# Fitting an antibody Fv to PhnA

The target was PhnA, an alkylphosphonate utilization operon protein, or possibly one domain of it. The site was a patch of strands and loops in the C-terminal half of the chain.

Target sequence: MWSGDDAVQVVVYRLLSKLAMQDQLDMMYLEEETREWAEAGLVLVEIVRDSNGNILEEGDAVSIIKDLPVKGAGFTAKQGTTVKNIRMVLDDATHIQGRVNGTMIFLKTDFLKKL

Starting Fv: VH: QVQLVQSGAEVKKPGSSVKVSCKASGGSISSYTISWVRQAPGQGLEWMGWILPLLGITNYAQKFQGRVIITADESSNTAYMELNSLKSEDTAVYYCAKDWIKIERGDSYAGPTAFDIWGQGTMVTVSS VL: DIVLTQTPLSLPVSLGDQASISCRSSQSFEEDYDGDILHWYLQKPGQSPKLLIYKVSNRFSGVPDRFSGSGSGTDFTLKISRVEAEDLGVYFCSQIDLDMSITFGAGTKLELK

All structures and binding effects described here were computed, not measured. Binder residues carry H: or L: for the heavy or light chain, and target residues have no prefix. Numbering is sequential along each chain. The parent is the best design at the time of each trial.

## Trial 1: L:D32Y

In CDR-L1, L:D32 lay against K84 and hydrogen-bonded to N85. For the L:D32Y variant, binding was expected to be weaker than the parent's, so the starting design stayed. The tyrosine met G102 as the Fv shifted, and H:D107 lost its salt bridge and backbone hydrogen bond to K108. The lost polar interactions may have outweighed new heavy-chain contacts with K71 and H95.

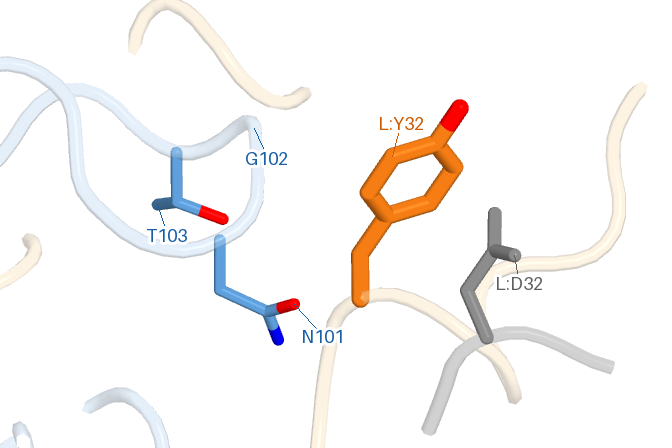
L:D32Y near N101, G102 and T103, with the old binder laid onto the new pose (old side chain gray, new one orange, target residues blue). Throughout, dashed lines are the polar contacts of just the one model drawn; the text counts only contacts that most of the models share.

## Trial 2: H:I57V, H:Y109F and L:D32Y

Here L:D32Y was combined with H:I57V in CDR-H2 and H:Y109F in CDR-H3. Both old heavy-chain residues touched F106, and H:Y109 also paired with its backbone. Predicted binding after these mutations was stronger, and the variant became the parent.

In a shifted pose, H:V57 reached V89 as well as F106. H:F109 kept the F106 interactions and added K71 and H95, while L:Y32 met G102 and bonded to N101 through its backbone. Removing the hydroxyl may have let the H:F109 ring settle beside H95, but this trial could not apportion the credit.

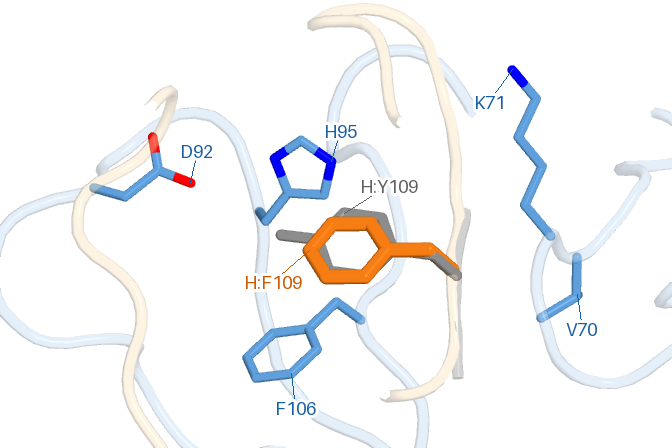
H:Y109F with V70, K71, D92, H95 and F106.

## Trial 3: L:G35D

L:G35D put a carboxylate on a CDR-L1 glycine that had no persistent target contact in the parent. Carrying it, the binder was severely impaired in modelled binding, and the mutation was dropped. The aspartate formed a salt bridge with R99, but the Fv moved, taking H:L55 off D92 and H95, and H:V57 off F106. The charge pair apparently did not pay for that rearrangement.

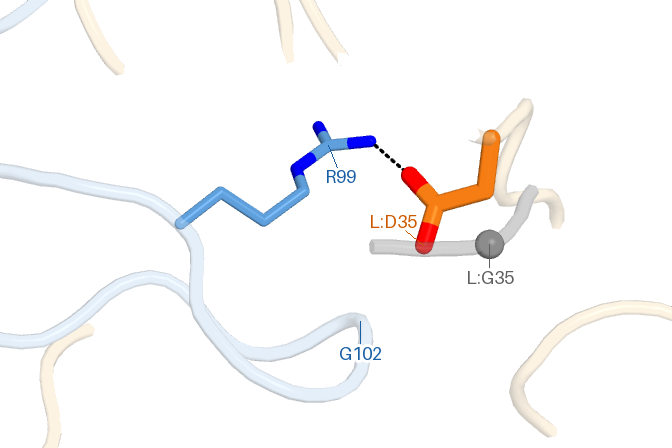
L:G35D near R99 and G102, with the old binder laid onto the new pose.

## Trial 4: H:I103V and H:F109W

H:I103V shortened a side chain resting on K71, and H:F109W enlarged the ring touching K71, H95 and F106. Computed against the parent, the outcome was negative for binding, and neither was kept. The valine lost K71, while the tryptophan held K71 and F106 but not H95. Either loss could have been responsible, and a new salt bridge from H:R105 to D92 did not compensate.

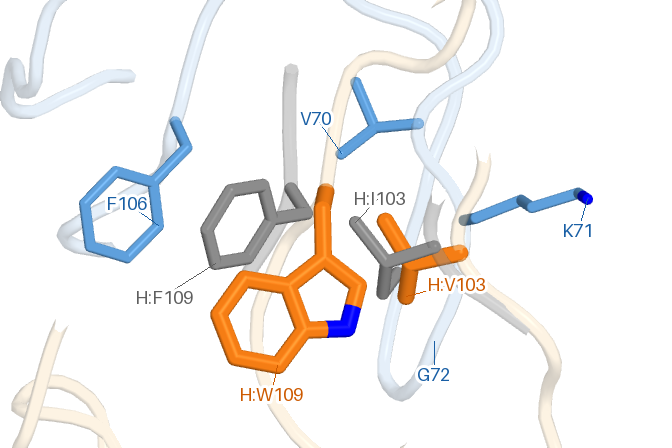
H:F109W and H:I103V with V70, K71, G72 and F106, the old binder superposed on the new pose.

## Trial 5: L:Y33N

L:Y33N replaced a ring lying against A73 and T103 with a small amide. Binding was predicted to be about level with that of the parent, which was retained. The asparagine found no lasting partner and the pose changed: H:L55 left D92 and H95, while H:L52 gained F106 and H:D107 regained its backbone bond to K108. Gains and losses may have roughly cancelled.

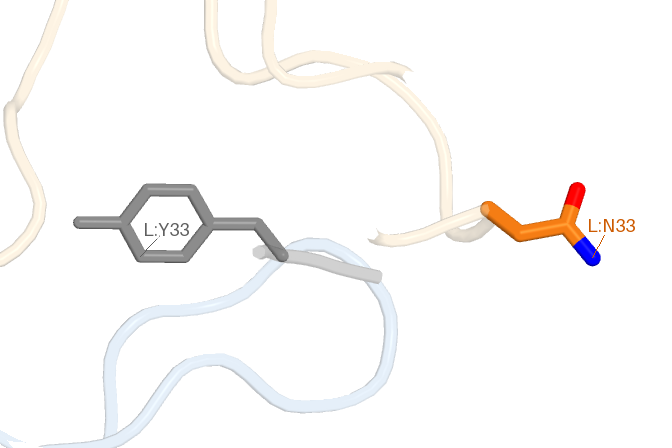
L:Y33N, with the old binder laid onto the new pose and no target residue near enough to draw.

## Trial 6: H:S108G, H:G111Q and H:T113I

All three mutations fell in CDR-H3. H:S108 had hydrogen-bonded to the backbones of K71 and K108 and touched L107; H:T113 rested on G72, which H:G111 only grazed. For this variant, expected binding was far weaker than the parent's, and it was discarded. The Fv could not be placed reliably, so there were no new contacts to read. Glycine may have loosened the loop, or the larger side chains may have crowded G72.

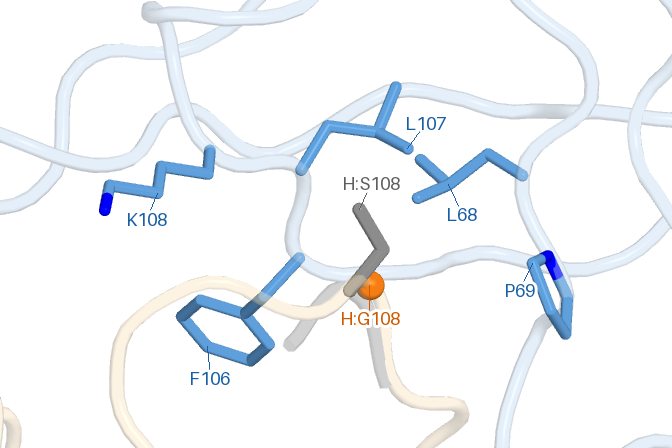
H:S108G with L68, P69, F106, L107 and K108.

## Trial 7: H:S108N

H:S108N changed only the serine bridging K71 and K108. Modelled binding after this mutation was stronger, and it was carried into the new parent. Asparagine preserved both hydrogen bonds and the L107 contact and also reached L68, although H:I103 slipped off K71. The longer polar side chain probably filled the space better while still satisfying the target's backbone.

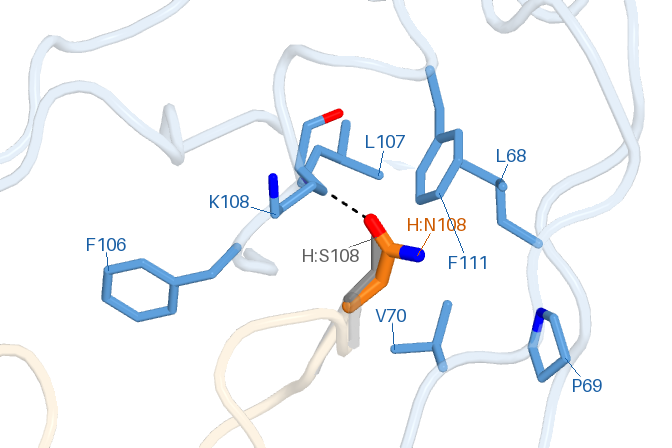
H:S108N among L68, V70, L107, K108 and F111.

## Trial 8: L:G35D

L:G35D was tried on the new parent, where the glycine still had no regular partner. The computed binding call was essentially unchanged, and the parent stayed. This time the aspartate made no stable contact, and nearby light-chain contacts changed a little. The contrast with trial 3 suggests that the earlier penalty depended on the accompanying change of pose.

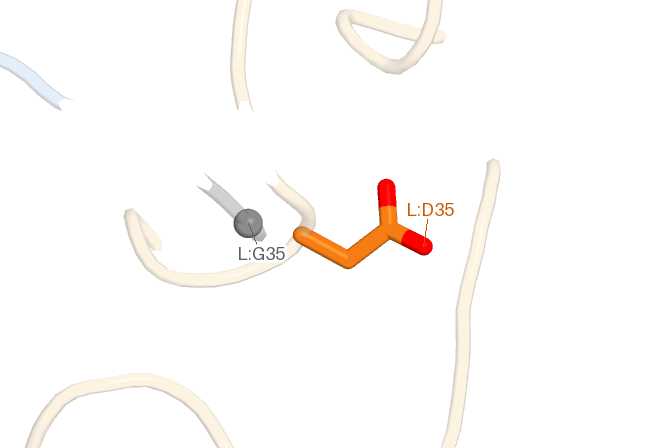
L:G35D, with no target residue close enough to be shown.

## Trial 9: H:L55F and H:N108G

H:L55F put a ring where leucine touched D92 and H95, while H:N108G removed the side chain contacting L68, L107 and K108. Carrying both, the binder was predicted to be greatly impaired relative to the parent, and they were rejected. No trustworthy pose emerged. As in trial 6, glycine at H:108 was a plausible cause, but it was never tested alone.

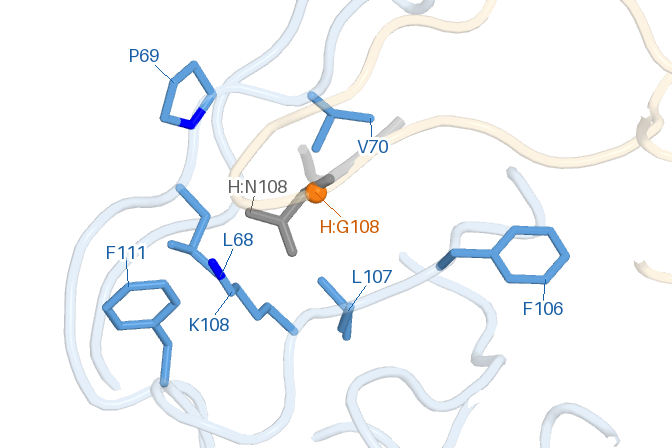
H:N108G among L68, V70, L107, K108 and F111.

## Trial 10: H:L55Y and H:K102M

H:L55Y replaced the same leucine beside D92 and H95, and H:K102M replaced a lysine whose backbone bonded to K71. The computed outcome was negative for binding, leaving the parent in place. Both new residues kept the old contacts, but H:W50 lost F106, H:V57 lost V89 and L:Y33 lost T103. The bulkier tyrosine may have displaced its CDR-H2 neighbours, though removing the lysine's charge could also have mattered.

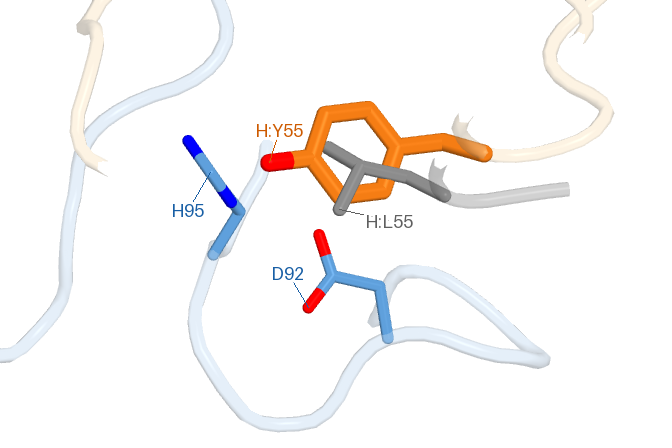
H:L55Y beside D92 and H95.

## Trial 11: L:D34S and L:I96D

L:D34 paired with the backbone of A73 and touched G74, whereas L:I96 in CDR-L3 had no consistent contact. For the L:D34S and L:I96D variant, binding was expected to be stronger than the parent's, and both mutations were adopted.

The serine hydrogen-bonded to the G74 backbone, and L:D96 just brushed G72. Nearby, L:D99 gained a salt bridge with R99, and the L:Y32 backbone bonded to N101. A small hydroxyl may suit the exposed main chain at G74, but either mutation could have helped by repositioning the light-chain loops.

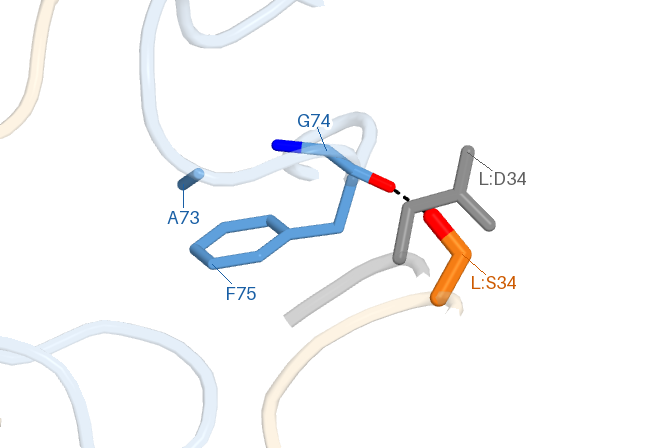
L:D34S beside A73, G74 and F75.

## Trial 12: H:F109I

H:F109I exchanged the ring against H95 and F106 for a branched aliphatic side chain. Predicted binding afterwards was much weaker, so the parent stood. Isoleucine kept the packing and backbone bond with F106 but lost H95. Hydrophobicity alone seemed insufficient without the reach and flat face of the phenyl ring.

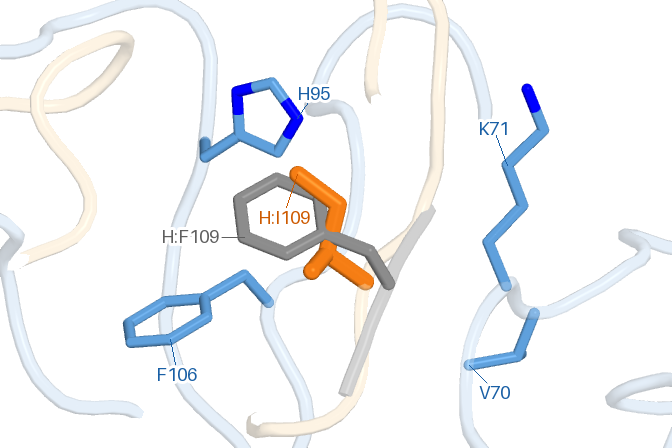
H:F109I with V70, K71, H95 and F106.

## Trial 13: H:R105E and H:F109L

H:R105E reversed the charge of a residue that only skimmed H95 and K108, and H:F109L removed the ring contacting H95 and F106. The computed call was binding greatly weakened relative to the parent, and the pair was dropped. Without a dependable pose, contacts could not explain the result. Losing the ring would fit trial 12, though glutamate might also have been repelled by D92.

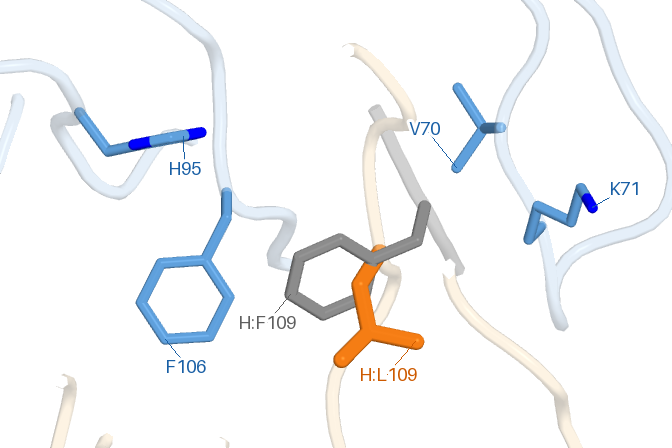
H:F109L with V70, K71, H95 and F106.

## Trial 14: H:F109Y

H:F109Y restored the starting tyrosine, adding only a hydroxyl to the ring against H95 and F106. Carrying it, the binder was heavily impaired in modelled binding, and phenylalanine was retained. Tyrosine kept the F106 interactions and touched K71 but, like tryptophan and isoleucine, lost H95. The hydroxyl probably forced the ring to sit differently, which supports a role for H:Y109F in trial 2.

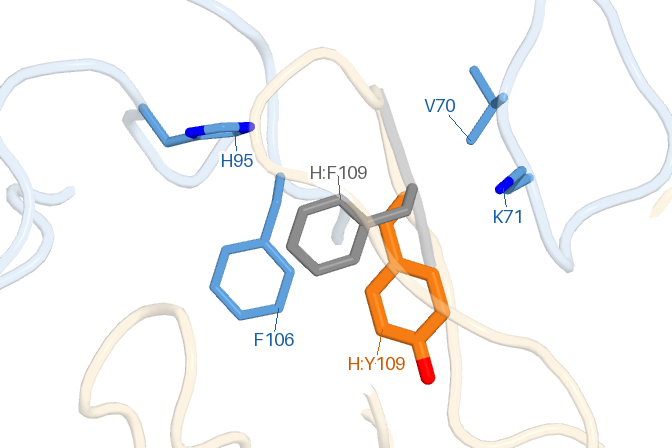
H:F109Y with V70, K71, H95 and F106.

## The resulting design

The best design came from trial 11 and was predicted to bind far better than the start. It carried H:I57V, H:S108N, H:Y109F, L:D32Y, L:D34S and L:I96D.

Final Fv: VH: QVQLVQSGAEVKKPGSSVKVSCKASGGSISSYTISWVRQAPGQGLEWMGWILPLLGVTNYAQKFQGRVIITADESSNTAYMELNSLKSEDTAVYYCAKDWIKIERGDNFAGPTAFDIWGQGTMVTVSS VL: DIVLTQTPLSLPVSLGDQASISCRSSQSFEEYYSGDILHWYLQKPGQSPKLLIYKVSNRFSGVPDRFSGSGSGTDFTLKISRVEAEDLGVYFCSQDDLDMSITFGAGTKLELK

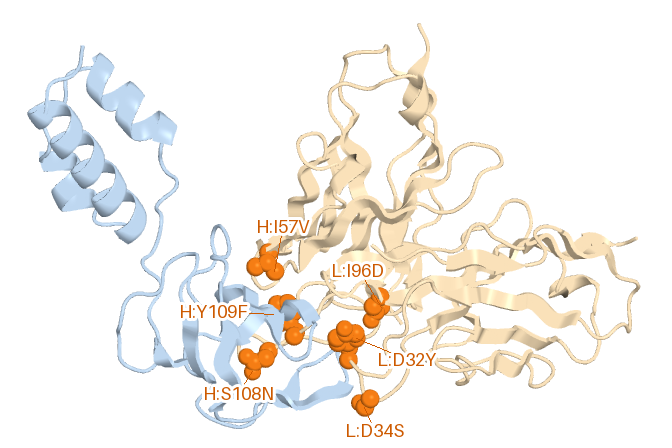
The final complex, with the target pale blue, the binder pale orange and side chains that differ from the start as orange spheres.

## What the predictions favored

The predictions favored a CDR-H3 held by backbone hydrogen bonds to K71 and F106, with H:D107 forming a salt bridge to K71. The clearest preferences were phenylalanine at H:109, against both H95 and F106, and asparagine at H:108, reaching L68 and L107 while bonding to the K108 backbone.

Around that core, hydrophobic side chains covered the site: H:W50, H:V57 and L:M100 on F106, and H:L55 on H95. The light chain added polar contacts, L:S34 to G74 and L:D99 to R99, although their individual contributions were not isolated.

The predictions argued against tyrosine or isoleucine at H:109. Less certainly, because they came with other mutations, they also disfavored tryptophan or leucine there, glycine at H:108 and aromatic residues at H:55. A new salt bridge did not improve predicted binding when packing against H95 was lost along with it.